Biochemist: A tryptophan on a loop stands out at this site on the target, a glutaredoxin family protein from Propionibacteriaceae.

The target sequence is: MPHPPDPRVEGHVVVLRRAGCHLCDDAEAVIAQLLADHPALIPGGPVRVDVDADPQLRSRWGDHVPVTFVDGVLIAYWHLDRDTLLRALTEGPRQVAVVP

The starting design, a 93-residue minibinder, is: SEAIRREIVRKARVIIRAMRNQGREDFAREVEEALRTARSNEERLRRVAKIALRFAEDSGDGELYANLFYYLKSLRSMLFGKSEEDFEAFLRQ

A model of the two together, with the target as the first chain:
Amino acid sequence: MPHPPDPRVEGHVVVLRRAGCHLCDDAEAVIAQLLADHPALIPGGPVRVDVDADPQLRSRWGDHVPVTFVDGVLIAYWHLDRDTLLRALTEGPRQVAVVP
Amino acid sequence: SEAIRREIVRKARVIIRAMRNQGREDFAREVEEALRTARSNEERLRRVAKIALRFAEDSGDGELYANLFYYLKSLRSMLFGKSEEDFEAFLRQ
């Protein structure tokens, strides 16, 4: 069963992150590279959400940042692979097999 | 230090939860034993990381393996100030 979208997380590509998170920086670099290579796939770039600004997001997702959603579907956490993101944007997002 | 130890334990509990959610109490118990018996924080993290990666290998889930690999590599760098490039050598110690 797909993981339901978090109603406080809206956008085409959404990344939940926190300050000082190296994996979060890596995930944003993947998104930035894909945006540069295929601008039409992520118009306007990703929506970045600070998990620490919302206690419910922190409780739900704080241990798993970076968390990446495409069209409300959880496609990756901790590590965002370029091919995973590209497939989500071109073929439709697929939820991770192991949901946190 | 004790602060580093507590942070290793906290992050390991996230991994233990994933193991238990997959019905792998065997791996979860190995991690708990490693947390209890390691003689240093470096050994503690090394043993947790090796168990977690074996769990992912046993599951046949390459995506899970990559997730745990990068999570543990980042954790080591943050806690010990070590280069991420040394991580594979760290695991072999």

How do the two meet?

Structural biologist: All the structures and binding effects here are predicted by computation, not measured. That tryptophan is the target's Trp78, and binder Val14 on helix 1 and Leu68 and Tyr71 on helix 4 lie against it. Each candidate is compared with the template, the best design so far.

Biochemist: How does Q22Y+A66N fare?

Structural biologist: It scores below the template. Binder Gln22 on helix 1 rests against target Val98, while Ala66 on helix 4 only grazes target His79. The candidate cannot be placed reliably on the target, and with both mutations made together, neither can be singled out.

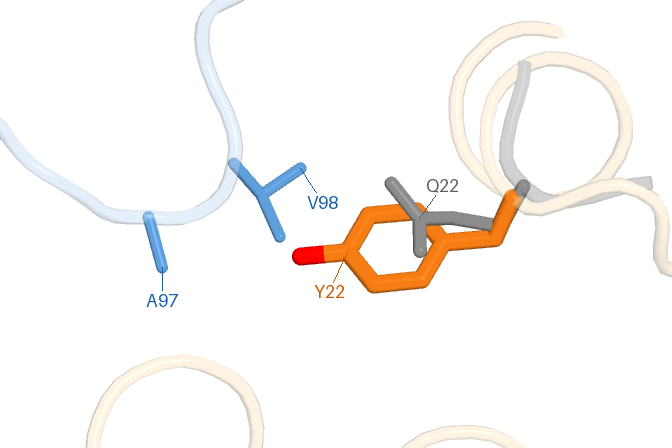
Q22Y laid onto the template's pose, with the old side chain gray, the new one orange, and target Ala97 and Val98 blue. Here and below, any dashes link polar atoms that lie close in one sampled model; the text counts only contacts that most of the models share.

Biochemist: What about D86E?

Structural biologist: Predicted affinity is lower. Binder Asp86 sits in a loop with no lasting target contact, and glutamate keeps its charge, yet the candidate's binding mode becomes uncertain. The contacts don't explain this.

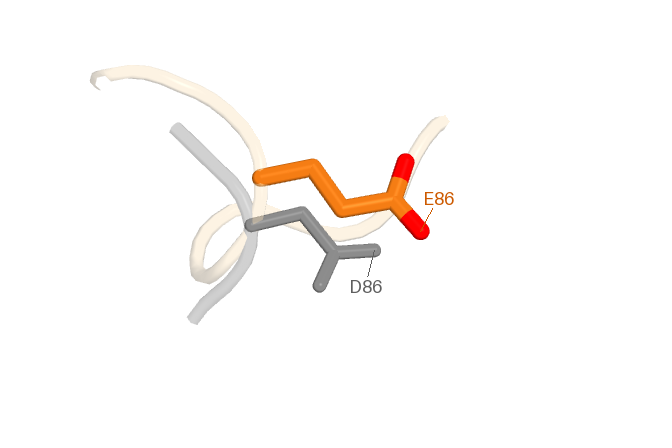
D86E, with no target residue close enough to be drawn.

Biochemist: And V14H?

Structural biologist: That is expected to hurt. Binder Val14 nestles against target Asp63, His64 and Trp78, and with histidine no dependable complex emerges. A larger, more polar ring probably fits poorly in a space that suits a compact hydrophobic side chain.

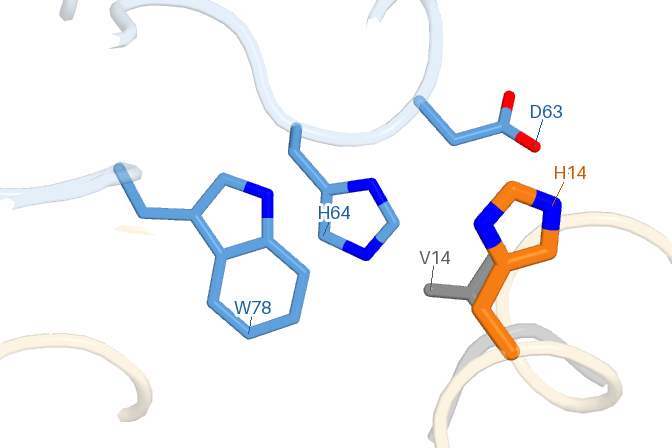
V14H laid onto the template's pose, beside target Asp63, His64 and Trp78.

Biochemist: What does E63W do?

Structural biologist: It is predicted to diminish binding. Binder Glu63 on helix 4 brushes target Thr84, Val96 and Ala97, whereas the tryptophan candidate has no well-defined placement. The rigid indole may be too bulky for this spot.

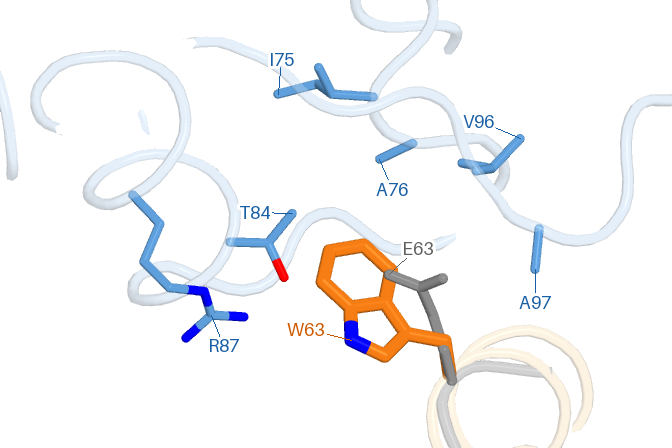
E63W laid onto the template's pose, near target Ile75, Thr84, Val96 and Ala97.

Biochemist: How does R10V compare?

Structural biologist: Its predicted affinity is lower. Binder Arg10 on helix 1 forms a salt bridge with target Asp63. Valine has neither the charge nor the reach for that, which may be why the candidate finds no convincing position on the target.

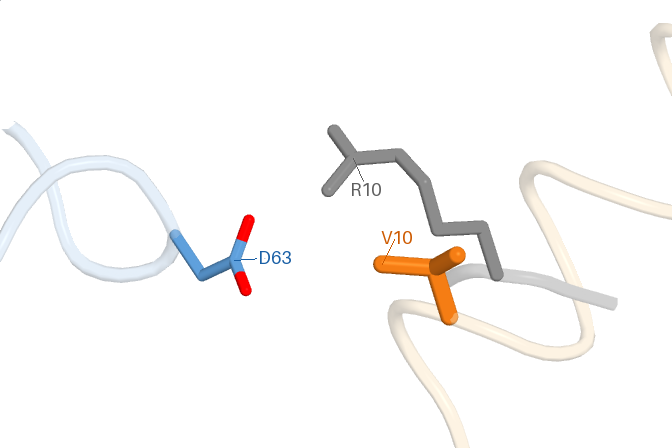
R10V with target Asp63.

Biochemist: What happens with Y71Q?

Structural biologist: The mutation is expected to hurt. Binder Tyr71 leans on target Trp78, and with glutamine the docking is unreliable. A polar amide is presumably a poor substitute for a ring that covers part of the indole's nonpolar surface.

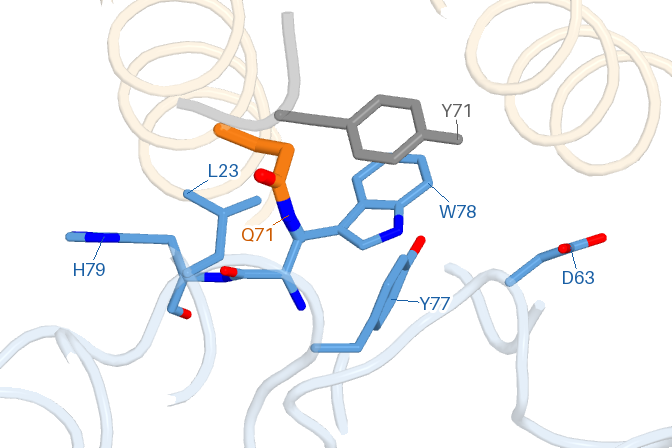
Y71Q among target Leu23, Tyr77, Trp78 and His79.

Biochemist: And the pair Q22Y+Y70Q?

Structural biologist: It scores below the template. Binder Gln22 meets target Val98, and binder Tyr70 on helix 4 lies against target His79; with both replaced, the arrangement is uncertain. Q22Y is now in two unfavorable pairs, but neither separates it from its partner.

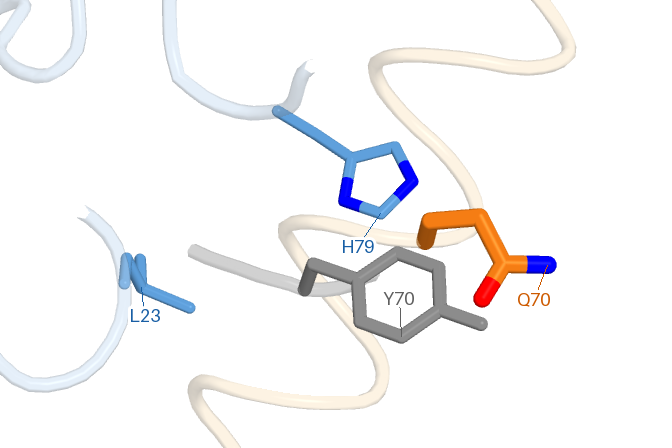
Y70Q beside target Leu23 and His79.

Biochemist: Where does Y71I land?

Structural biologist: About level with the template, so it isn't kept. Like tyrosine, isoleucine contacts target Trp78, but the binder shifts. Its Lys11 and Ile15 now meet Trp78 and its Met78 reaches target His22, while its Leu68 leaves Trp78 and its Ser74 leaves target Leu23. Taken with Y71Q, this suggests that nonpolar surface matters more here than aromaticity, though the shift complicates the comparison.

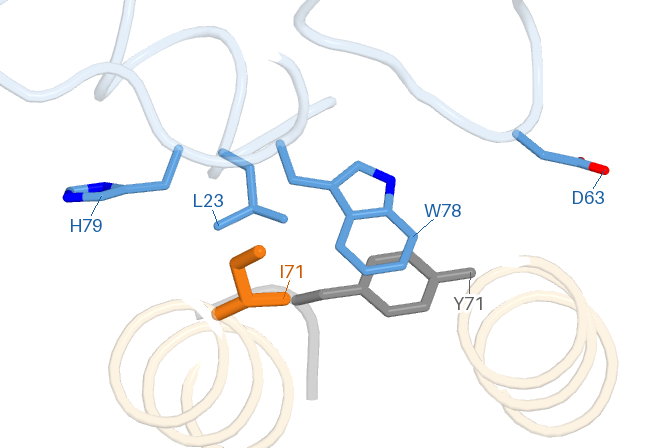
Y71I among target Leu23, Asp63, Trp78 and His79.

Biochemist: What about E63Y?

Structural biologist: Predicted affinity is about the same, and the template stays. Where binder Glu63 makes only glancing contacts, tyrosine forms a hydrogen bond to target Arg87. That bond may do little more than replace the ones both groups make with water.

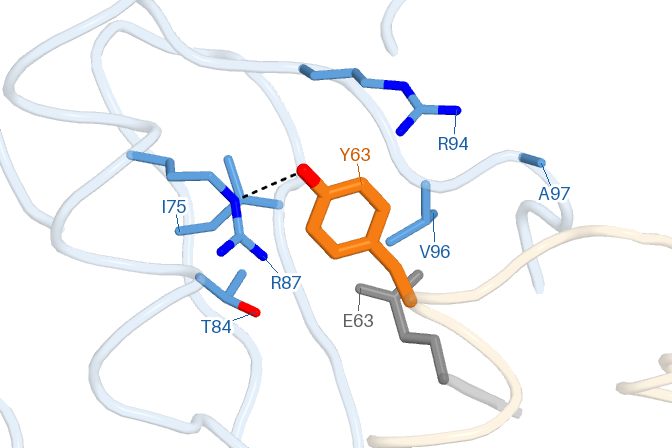
E63Y near target Ile75, Thr84, Arg87 and Val96.

Biochemist: And E63Q?

Structural biologist: It scores far above the template and takes its place. Instead of skimming the surface like glutamate, binder Gln63 makes a hydrogen bond to the backbone of target Ile75, in a strand. One helical turn along, binder Asn67 gains contact with target Trp78. Glutamine is nearly the same size as glutamate, but it is neutral and can donate hydrogen bonds. I infer that this lets helix 4 settle against the strand without the cost of burying a charge.

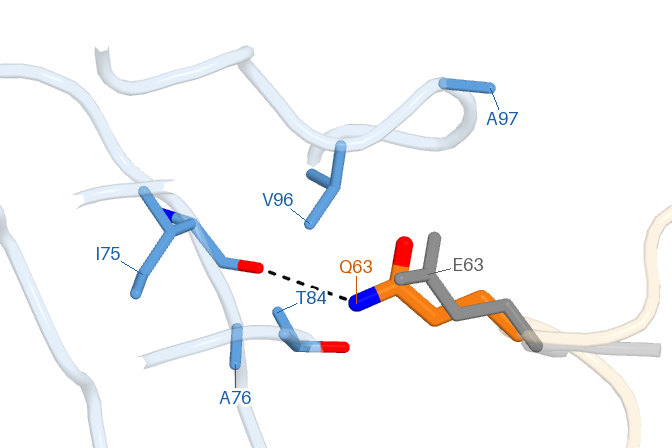
E63Q near target Ile75, Ala76, Thr84 and Val96.

Biochemist: With Gln63 carried forward, what does S59L do?

Structural biologist: It is predicted to boost binding, and it joins the template. Binder Ser59 on helix 3 has no persistent target contact, while leucine just reaches target Val98. Extra hydrophobic surface beside the valine may help, though so light a touch is an incomplete explanation.

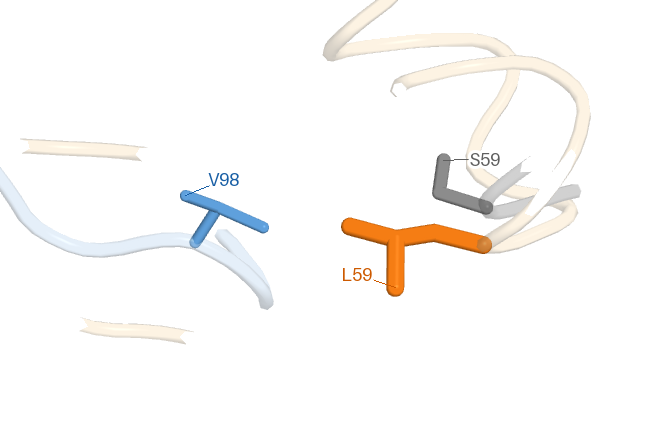
S59L with target Val98.

Biochemist: How does L64K fare?

Structural biologist: Predicted affinity is far lower. Binder Leu64 on helix 4 presses against target Val98, and with lysine there is no trustworthy bound structure. The likely problem is that a charged group, which needs water or a polar partner, is forced into a hydrophobic contact.

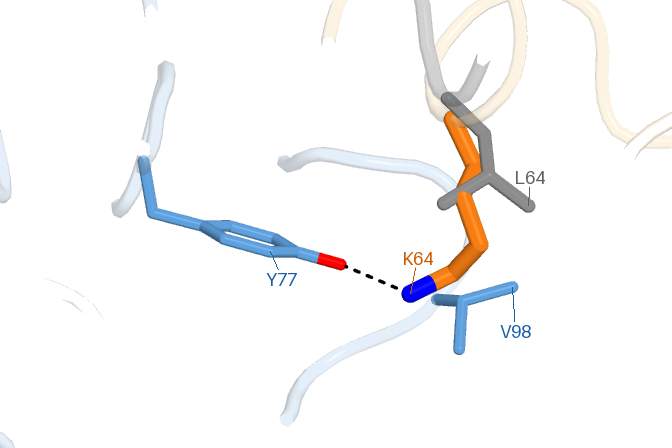
L64K beside target Tyr77 and Val98.

Biochemist: What about F55W?

Structural biologist: It scores about even with the template and isn't adopted. Binder Phe55 on helix 3 makes no consistent contact with the target. The larger tryptophan grazes target Val98, apparently too lightly to matter.

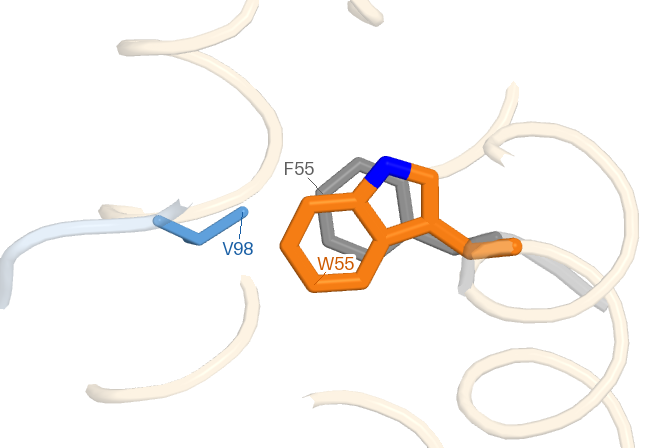
F55W with target Val98.

Biochemist: And L68I?

Structural biologist: Little change is expected, so leucine stays. Binder Leu68 sits against target Trp78, whereas isoleucine, which branches closer to the backbone, only brushes it. The position seems to tolerate a looser fit from a similar hydrophobic residue.

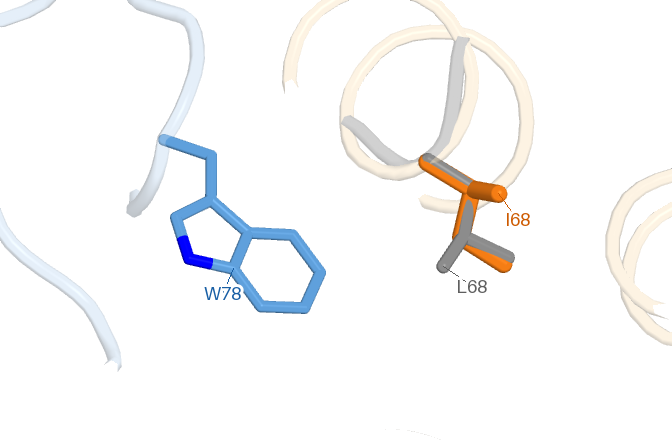
L68I with target Trp78.

Biochemist: What happens with A18M+F55W?

Structural biologist: Predicted affinity is higher, and both mutations enter the template. Binder Ala18 on helix 1 has no stable contact, but methionine reaches target Tyr77 and Trp78. Binder Trp55, unlike the phenylalanine, rests against target Val98. Since F55W alone is neutral, the gain appears to need Met18, whose long, flexible side chain can mold itself to aromatic rings. Whether it also needs Trp55 remains open.

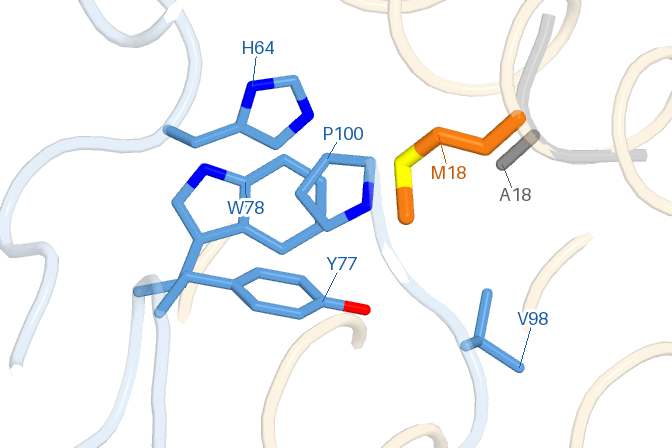
A18M among target His64, Tyr77, Trp78, Val98 and Pro100.

Biochemist: How does Q22E compare?

Structural biologist: Predicted binding is essentially unchanged, and the template keeps Gln22. Both side chains lie against target Val98, so the contact probably depends on their shared shape and methylene groups more than on the charge at the tip.

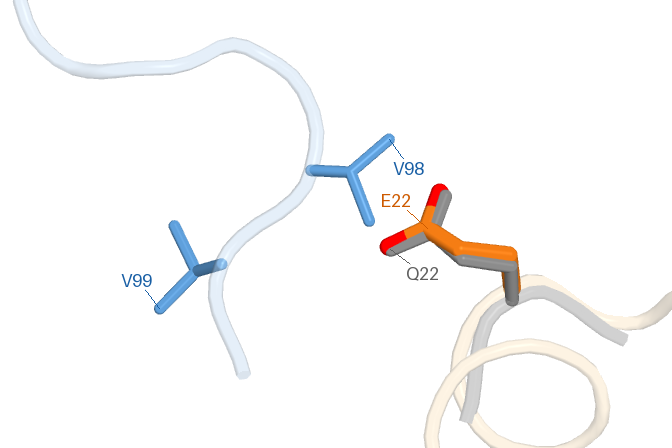
Q22E beside target Val98 and Val99.

Biochemist: And Q63S+Y70L?

Structural biologist: Together they are expected to hurt. Binder Ser63 loses glutamine's hydrogen bond to the backbone of target Ile75, while Leu70 keeps tyrosine's contact with target His79. Elsewhere, binder Asn67 gives up target Tyr77 for a hydrogen bond to the His79 backbone. Binder Tyr71 gains target Leu23 as binder Ser74 loses it, and binder Val14 parts from target Trp78. Serine may be too short to reach the strand, but Y70L could share the blame.

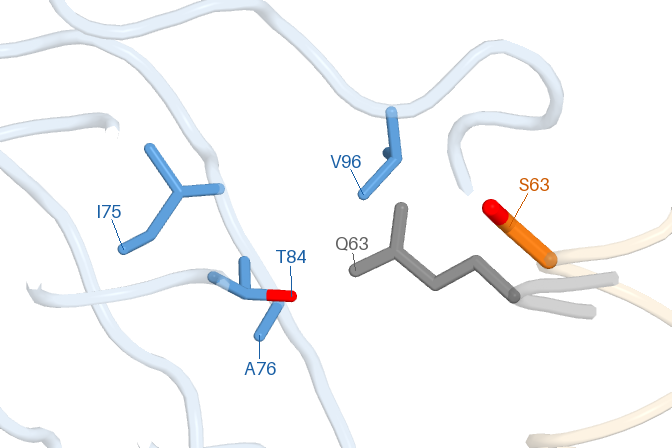
Q63S near target Ile75, Ala76, Thr84 and Val96.

Biochemist: What does R17N do?

Structural biologist: It scores about the same, leaving the template as it is. Binder Arg17 on helix 1 only skims target Asp63, and asparagine makes no regular contact. That touch looks dispensable, perhaps because binder Arg10 already pairs with the aspartate.

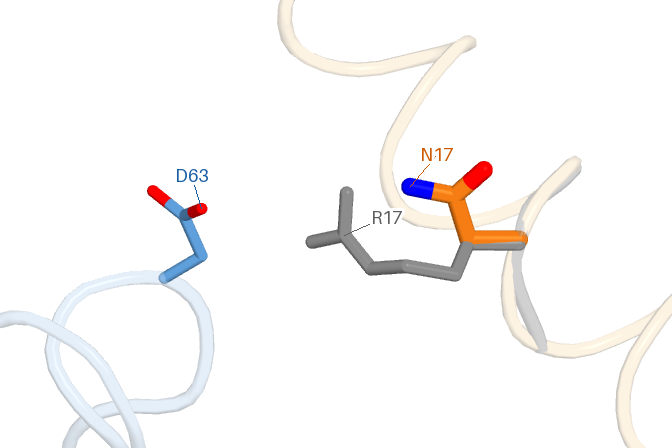
R17N with target Asp63.

Biochemist: Which design is best overall?

Structural biologist: The one carrying A18M+F55W+S59L+E63Q. It scores far above the start, and its interface is predicted with confidence.

Its sequence is: SEAIRREIVRKARVIIRMMRNQGREDFAREVEEALRTARSNEERLRRVAKIALRWAEDLGDGQLYANLFYYLKSLRSMLFGKSEEDFEAFLRQ

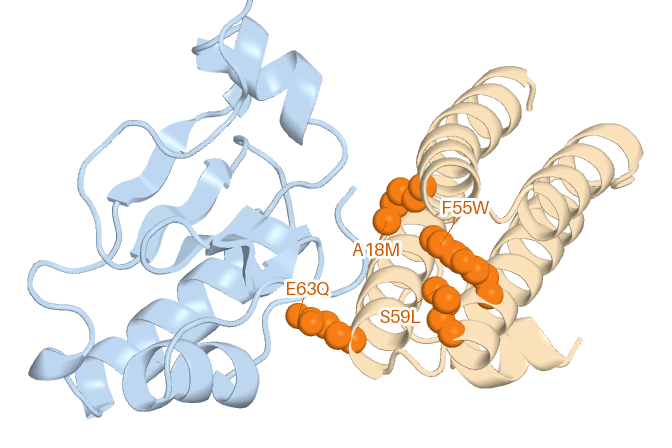
The whole final complex, with the target pale blue, the binder pale orange, and side chains that differ from the start as orange spheres.

Biochemist: So what does this target want from a binder?

Structural biologist: The predictions favor covering two nonpolar patches. Around target Tyr77 and Trp78, that means compact Val14, long Met18 and hydrophobic side chains at binder positions 68 and 71, with Asn67 alongside. At target Val98, it means binder Leu64, accompanied by Trp55, Leu59 at the fringe, and either glutamine or glutamate at 22. Binder Tyr70 and Ser74 extend the interface to target His79 and Leu23, though their separate contributions are unknown.

They also favor two polar anchors: binder Arg10 paired with target Asp63, and binder Gln63, a neutral amide long enough to reach the backbone of target Ile75. They argue against putting lysine at binder position 64, histidine at 14 or glutamine at 71, against losing the Arg10 salt bridge, and against trading the amide at 63 for an acid or a bulky aromatic ring.